# Side-chain substitutions in a minibinder against RimI

Our target was the ribosomal protein S18 acetylase RimI from Ferrimonas: MSPIQLRLARHHDIAAIQSVRLSVTENRLSHPGSVTDTEVLNYLSRRGRGWVCTMEQRVVAFVIANGSDGSIWALYVLPEYEGRGIGKLLLARACRWLFAIGVKAIRLRTDTNSRAHGFYQHLGWQARHRPASGDVTLTLKRRPLPVRYGASRSTCHWSASRL

We started from this 80-residue minibinder: MEFEADKDNLKQNMKVAMGMFNELKSLLDEQRAELSEEEIREAREDIVILFEYLMKFRDAMSPEELAELKRKYAEVKASQ

The predicted pose of the binder on its target:
Amino acid sequence: MSPIQLRLARHHDIAAIQSVRLSVTENRLSHPGSVTDTEVLNYLSRRGRGWVCTMEQRVVAFVIANGSDGSIWALYVLPEYEGRGIGKLLLARACRWLFAIGVKAIRLRTDTNSRAHGFYQHLGWQARHRPASGDVTLTLKRRPLPVRYGASRSTCHWSASRL
Amino acid sequence: MEFEADKDNLKQNMKVAMGMFNELKSLLDEQRAELSEEEIREAREDIVILFEYLMKFRDAMSPEELAELKRKYAEVKASQ
């Protein structure tokens, strides 16, 4: 099996990112929201950061963090590549970045009844409340640094590296 | 409304990130002996992340602010 490679998403990846997103969305039998190439570009530029996983130079998964509101905007893994830890790897990178730029509590939305909900819970994400249907918001908080730094202002963002 | 709120959020995030950059630099300049090697490495990694993020907003900085940011970053890169 070819190695999985993780790298920053670049503007030339937008077509592949959209292809992955649409492939996963179409399998859910729902009406996907409109996501333009311009929106993706903005999240790869000033408003956020993205990462892709590739196998044999094919993008098989991606994550996009929204630096403006401190959320995971999108995390998609092609179904045939699930169960290999790719989602966890991508999520760790996005969270590391968000914590490093000052986000104290990262948020994401997922369907309350999806297998993705269990995935996030296993990784320590918590829901304030879980509706019977529709989307739920999950939160991951930055862990505090060891006590020797005390209550100094740098304590909170220092702990982001321990994600 | 949403667009103007987004611009305010980005501006506020830039100010928070600048504050964190300056705090980490001060930590490395003034309190290095109190840090483990791992903590120093992590602080330097965070400074790189913060610098790259802040540089996305360089057109919103005064020339003086931008020059100061670049100077501080160069000092971090030049030290261990």
């Amino acid at each position: 099996m070819s190695p999985i490679q993780l790298r920053l998403a670049r503007h030339h990846d937008i077509a592949a990112i959209q292809s992955v997103r649409l492939s996963v969305t179409e399998n859910r039998l729902s009406h996907p929201g409109s996501v333009t190439d311009t929106e993706v570009l903005n999240y790869l530029s000033r408003r956020g950061r993205g990462w892709v996983c590739t196998m044999e130079q094919r993008v098989v998964a991606f994550v996009i963090a929204n630096g403006s509101d401190g959320s995971i905007w999108a995390l998609y893994v092609l179904p045939e590549y699930e169960g290999r830890g790719i989602g966890k790897l991508l999520l760790a990178r996005a969270c590391r970045w968000l914590f490093a730029i000052g986000v104290k509590a990262i948020r994401l939305r997922t369907d309350t009844n999806s297998r993705a909900h269990g995935f996030y819970q296993h990784l320590g994400w918590q829901a304030r409340h879980r509706p019977a249907s529709g989307d739920v918001t999950l939160t991951l908080k930055r862990r505090p640094l060891p006590v020797r730094y005390g209550a100094s202002r740098s304590t909170c963002h220092w702990s982001a590296s321990r994600l | 409304m949403e667009f103007e709120a987004d611009k305010d959020n980005l501006k506020q995030n830039m100010k928070v990130a600048m504050g964190m950059f300056n705090e980490l630099k001060s930590l490395l300049d003034e309190q290095r002996a109190e840090l483990s090697e791992e903590e120093i490495r992590e602080a330097r990694e965070d400074i790189v992340i913060l610098f790259e993020y802040l540089m996305k907003f360089r057109d919103a900085m005064s020339p003086e602010e931008l020059a100061e940011l670049k100077r501080k970053y160069a000092e971090v890169k030049a030290s261990q």

Every structure and binding outcome here was predicted, with no affinity measurement behind it.

The site had a hydrophobic patch on a target helix, made of Trp97, Ala100 and Ile101. Around it lay the target's Arg96, its loop residues Arg46 and Arg47, and Arg49 on a strand. The binder covered the patch with its second helix, while its first reached the target's Ser68 and Gly102. Each design was built on, and compared with, the best one so far, which we'll call the reference.

## I49W

The binder's Ile49, on helix 2, rested against the target's Trp97 and Ala100. Incorporating I49W was predicted to reduce affinity sharply. No reliable binding arrangement emerged, perhaps because the large indole could not fit where isoleucine had.

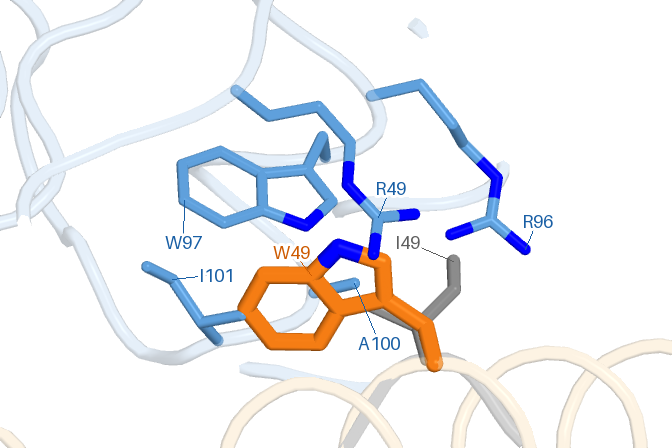
I49W laid onto the reference pose, with the old side chain gray, the new one orange, and target Arg49, Arg96, Trp97, Ala100 and Ile101 blue. These views use one predicted model apiece and draw its polar contacts as dashes; a bond that most other predictions lack is treated as absent in the text.

## A43V

Ala43, also on the binder's second helix, touched the target's Trp158. The computed effect of A43V on binding was neutral. Valine kept that contact in a shifted pose, where binder Asp46 gained packing against target Ala100 and binder Met20 left target Gly102. The substitution was not kept.

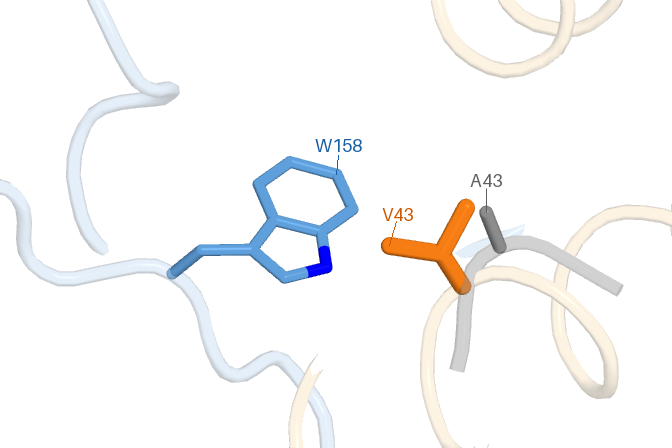
A43V beside the target's Trp158.

## A17W

On helix 1, the binder's Ala17 only grazed the target's Ile101. Our model estimated that A17W greatly diminished binding. The binder could no longer be placed with confidence, which suggested that there was little room for a bulky ring here.

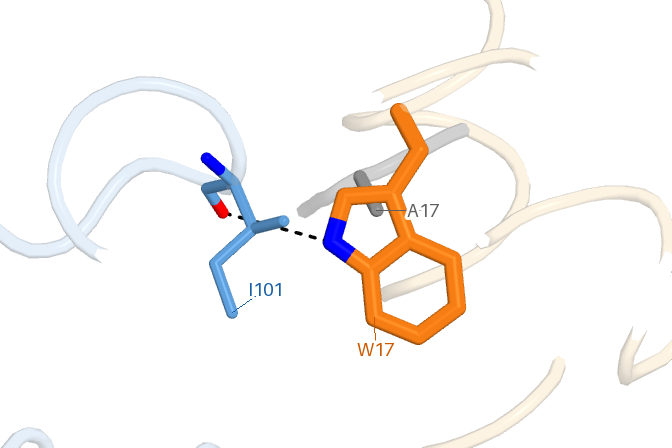
A17W with the target's Ile101.

## I49D

This design put aspartate in place of the binder's Ile49, which lay on target Trp97 and Ala100. The binder with I49D was predicted to underperform the reference by a wide margin, and it had no dependable pose. Burying a charge was probably costly. Taken with the tryptophan result, this pointed to a need for a hydrophobic side chain of moderate size.

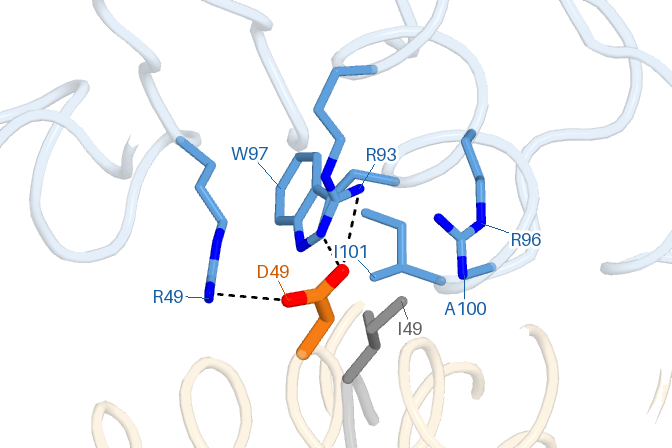
I49D among target Arg49, Arg93, Arg96, Trp97, Ala100 and Ile101.

## L27M and A43V

The binder's Leu27 and Ala43 met the target's Trp158 from different helices. In the calculations, L27M with A43V appeared neutral for binding. The pose moved, methionine lay against target Arg148, and valine had no lasting partner, so the original Trp158 contacts seemed replaceable. The starting design remained the reference.

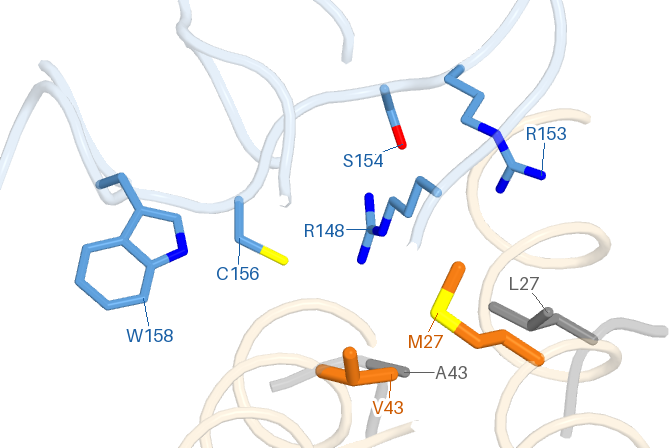
L27M and A43V with target Arg148, Arg153, Ser154, Cys156 and Trp158.

## A60D

Ala60, on the binder's second helix, had no stable contact with the target. With the reference as the baseline, A60D raised predicted affinity. Asp60 formed a salt bridge with target Arg46, while binder Asp59 gave up its own. In the shifted pose, binder Lys56 lost a backbone hydrogen bond to Arg46 but also moved clear of the target's positive Arg49. Better charge pairing was a plausible explanation, and this design became the reference.

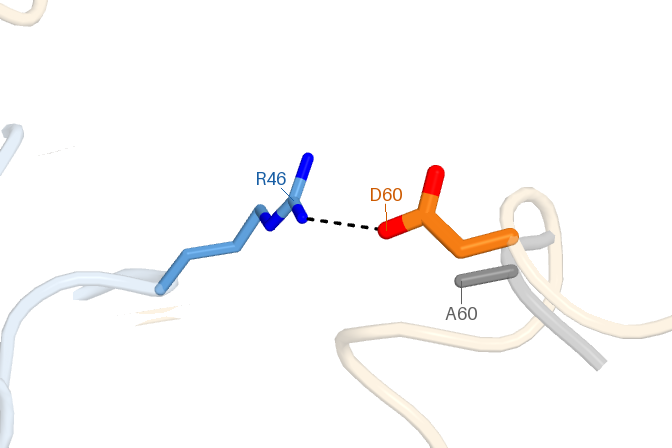
A60D beside the target's Arg46.

## E34R and K56D

Here two binder charges were reversed. Glu34, on helix 1, had no regular target partner, while Lys56, on helix 2, lay against target Ser45 and Arg46 and hydrogen-bonded to the backbone of Ser45 and Gly48. Incorporating E34R and K56D was predicted to boost affinity, and both were carried forward.

Asp56 kept the packing and formed a salt bridge with target Arg49, whereas Arg34 stayed unengaged. Helix 1 also resettled, with binder Asp6 losing its bridge to target Arg47 and binder Leu10 moving from target Ser68 to Arg46. An acid probably suited this arginine-rich stretch better than lysine, though neither substitution was tested alone.

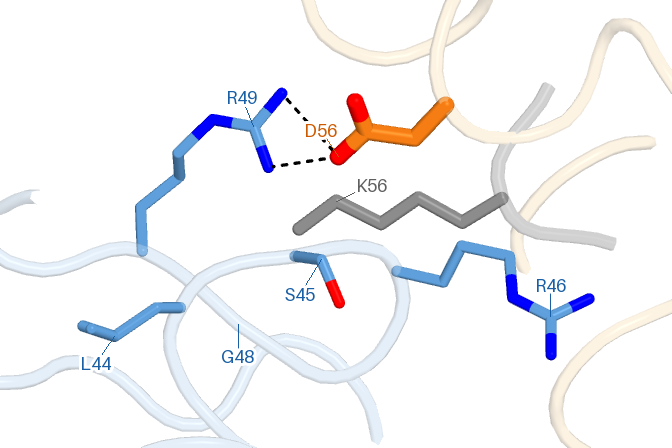
K56D with target Leu44, Ser45, Arg46, Gly48 and Arg49.

## M20R

The binder's Met20, on helix 1, now leaned on target Ile101 and Gly102. The modelled effect of M20R was favorable for binding, and it joined the reference. Yet Arg20 gave up that packing and sat near the target's Arg142, a like charge, so its own contacts did not explain the gain. The shifted pose did restore the bridge from binder Asp6 to target Arg47, which may have helped.

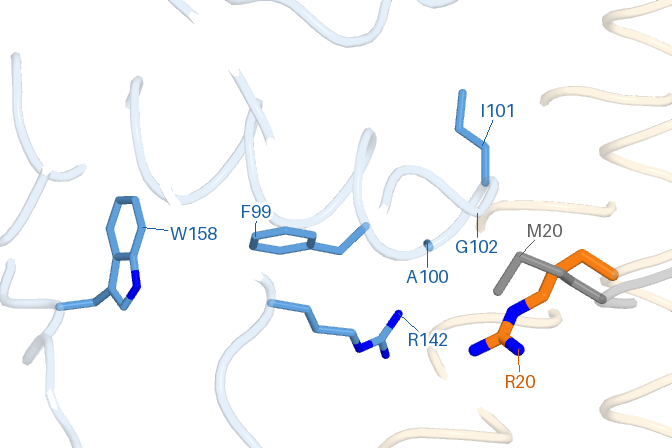
M20R with target Phe99, Ala100, Ile101, Gly102, Arg142 and Trp158.

## E42V and F57W

On helix 2, binder Glu42 had a salt bridge to target Arg142 and a backbone hydrogen bond to Arg96, while binder Phe57 lay against target Arg46. Our model estimated that E42V with F57W left binding essentially unchanged. Valine only brushed Arg96, tryptophan stayed on Arg46, and binder Asp56 gained a backbone hydrogen bond to Arg46. Gains and losses may have cancelled, and neither substitution was retained.

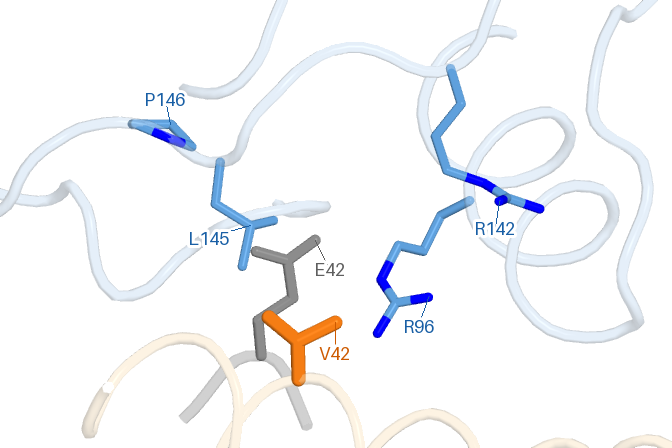
E42V with target Arg96, Arg142, Leu145 and Pro146.

## F3N

Phe3, early in the binder's first helix, made no persistent target contact. The binder with F3N underperformed the reference in predicted binding. Asn3 made no contact either. Elsewhere, binder Asn13 lost a hydrogen bond to target Ser68, and binder Arg20 gained one to the backbone of target Ala100. That exchange offered no clear explanation.

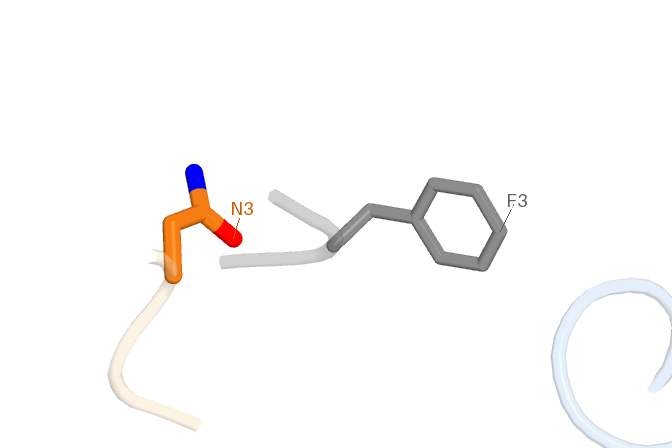
F3N with the earlier binder laid onto the new pose and no target residue near enough to draw.

## E38D and D56T

On helix 2, binder Glu38 skimmed target Pro146, and binder Asp56 touched target Arg46 while pairing with Arg49. In the calculations, E38D with D56T appeared to compromise binding. The pose shifted, Asp38 had no steady partner, and Thr56 stayed against Arg46 without the salt bridge. Losing the charge facing Arg49 was a likely cause, although the two effects could not be separated.

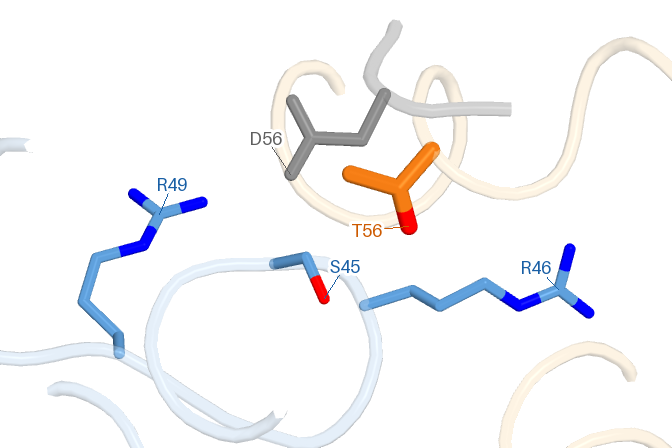
D56T with target Ser45, Arg46 and Arg49.

## R20Y

The binder's Arg20 sat close to the positive charge of target Arg142. Taking the reference as the baseline, R20Y lowered predicted affinity. Tyrosine removed that pairing of like charges and settled on target Ala100, Ile101 and Gly102, so the contacts did not account for the loss. As with methionine, packing there came with a poorer result than arginine gave.

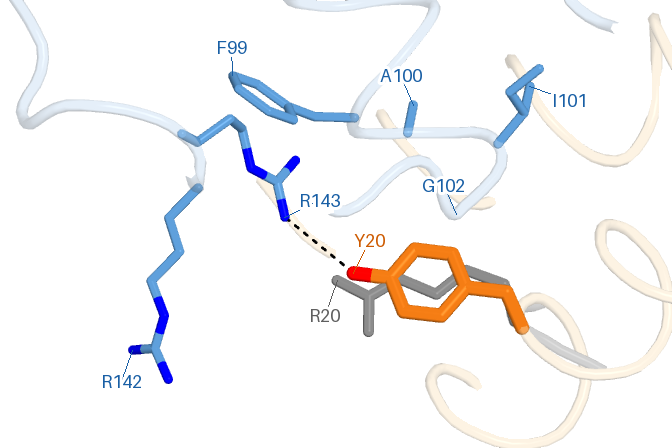
R20Y with target Phe99, Ala100, Ile101, Gly102, Arg142 and Arg143.

## E23F

Glu23, on the binder's first helix, had no lasting hold on the target. Incorporating E23F was not expected to alter affinity, and the reference stood. Phenylalanine likewise found no partner, which probably explained the result. New hydrogen bonds from binder Arg20 and Asp56 to the target's backbone brought no evident benefit.

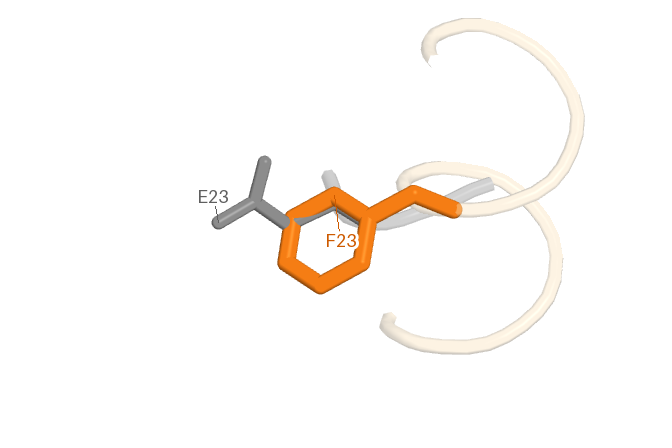
E23F, with no target residue close enough to show.

## V16K

The binder's Val16, on helix 1, lightly touched target Ile101. The predicted effect of V16K on binding was favorable, and this design became the reference. The pose shifted, and lysine only just reached target Ser68. So faint a contact left the improvement unexplained.

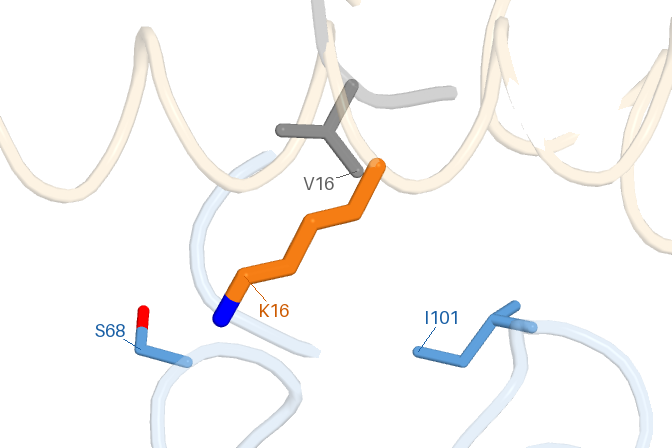
V16K with the target's Ser68 and Ile101.

## R20F and L35N

Binder Arg20 now rested on target Gly102, still near Arg142, while Leu35, in a binder loop, had no steady target contact. Our model estimated that R20F with L35N severely diminished binding. Phenylalanine covered target Ala100, Ile101 and Gly102, and Asn35 remained unengaged. The tyrosine result suggested that an aromatic ring was again unsuitable, but the loop substitution could also have contributed.

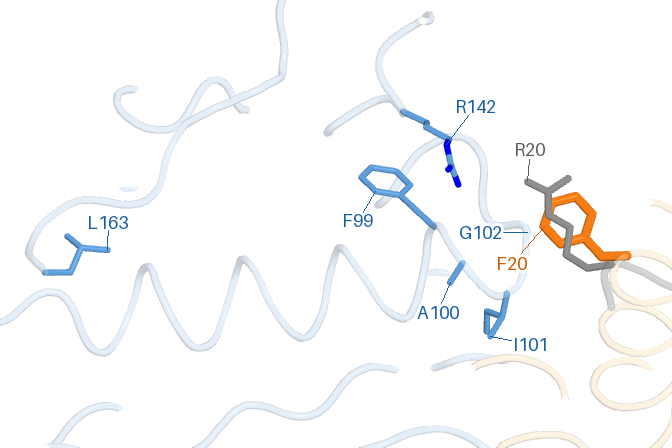
R20F with target Phe99, Ala100, Ile101, Gly102, Arg142 and Leu163.

## Q31R and Y53Q

Binder Gln31, on helix 1, had no consistent partner. Tyr53, on helix 2, nestled against target Arg46, Trp97 and Ile101 and hydrogen-bonded to the Arg46 backbone. The binder with Q31R and Y53Q was predicted to fall far short of the reference. Arg31 found no partner, and Gln53 merely grazed target Arg49 and Trp97. Glutamine probably could not replace the ring's broad packing surface, though Y53Q was not tested alone.

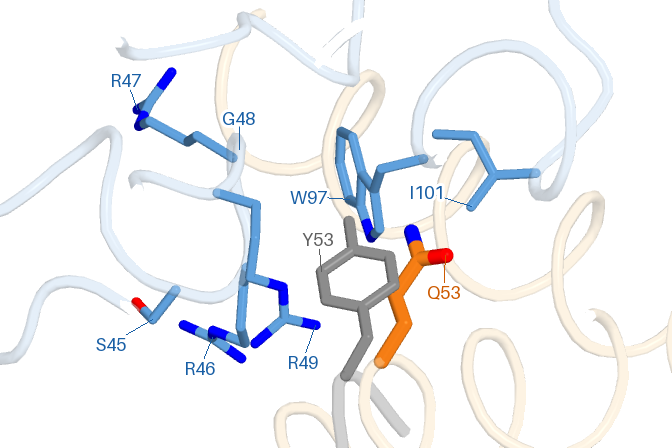
Y53Q with target Ser45 through Arg49, Trp97 and Ile101.

## E45D

The binder's Glu45, on helix 2, formed a salt bridge with target Arg96. By the calculations, E45D appeared neutral for binding, and it was not kept. The shorter acid scarcely reached Arg96. Perhaps the bridge was dispensable because binder Asp46 also paired with that arginine.

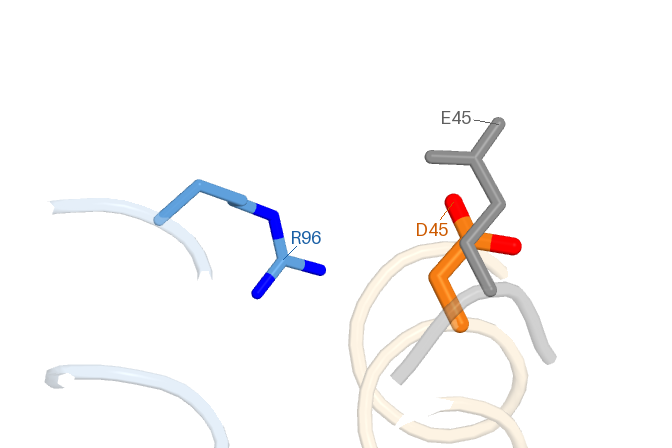
E45D beside the target's Arg96.

## D46W

Next along helix 2, binder Asp46 formed salt bridges with target Arg96 and Arg142 and touched Ala100. Relative to the reference, D46W kept predicted affinity at baseline. Tryptophan lost the bridges but lay against target Phe99, Ala100 and Leu145. Binder Arg20 also moved away from Arg142, and binder Gln31 reached target Arg148. The new contacts may have offset the lost ones, and the reference stayed as it was.

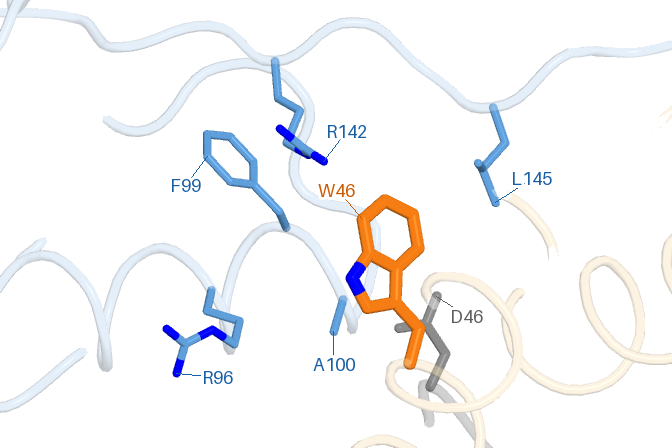
D46W with target Arg96, Phe99, Ala100, Arg142 and Leu145.

## V16K, M20R, E34R, K56D and A60D together

The best design carried these five substitutions, had a confidently modelled interface, and ranked far above the start in predicted binding: MEFEADKDNLKQNMKKAMGRFNELKSLLDEQRARLSEEEIREAREDIVILFEYLMDFRDDMSPEELAELKRKYAEVKASQ

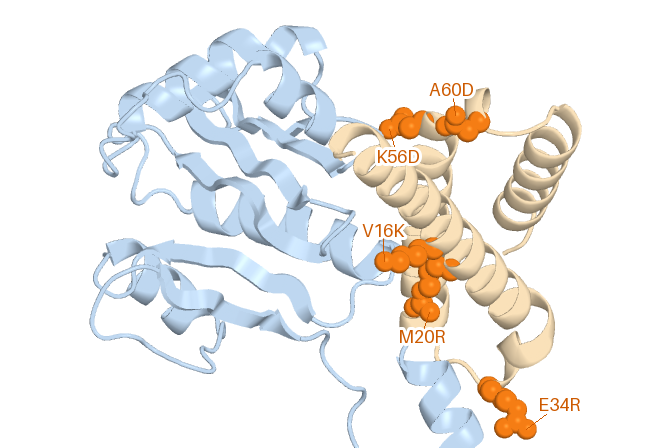
The whole final complex, with the target pale blue, the binder pale orange, and side chains that differ from the start as orange spheres.

So what did this target want? The predictions favored a closely fitted hydrophobic center, with a medium-sized side chain at binder position 49 and probably an aromatic one at 53, set against target Trp97, Ala100 and Ile101. Around it, they favored acids facing arginines: binder Asp60 at target Arg46 and, on the evidence of paired substitutions, binder Asp56 at target Arg49. The binder's acids at 42, 45 and 46 were more negotiable.

On the binder's first helix, the predictions preferred lysine to valine at 16, and arginine to methionine or tyrosine at 20, for reasons the contacts left open. They argued against great bulk at 17 or 49, an acid at 49, aromatic rings at 20, and asparagine in place of Phe3, even though that residue had no steady contact with the target.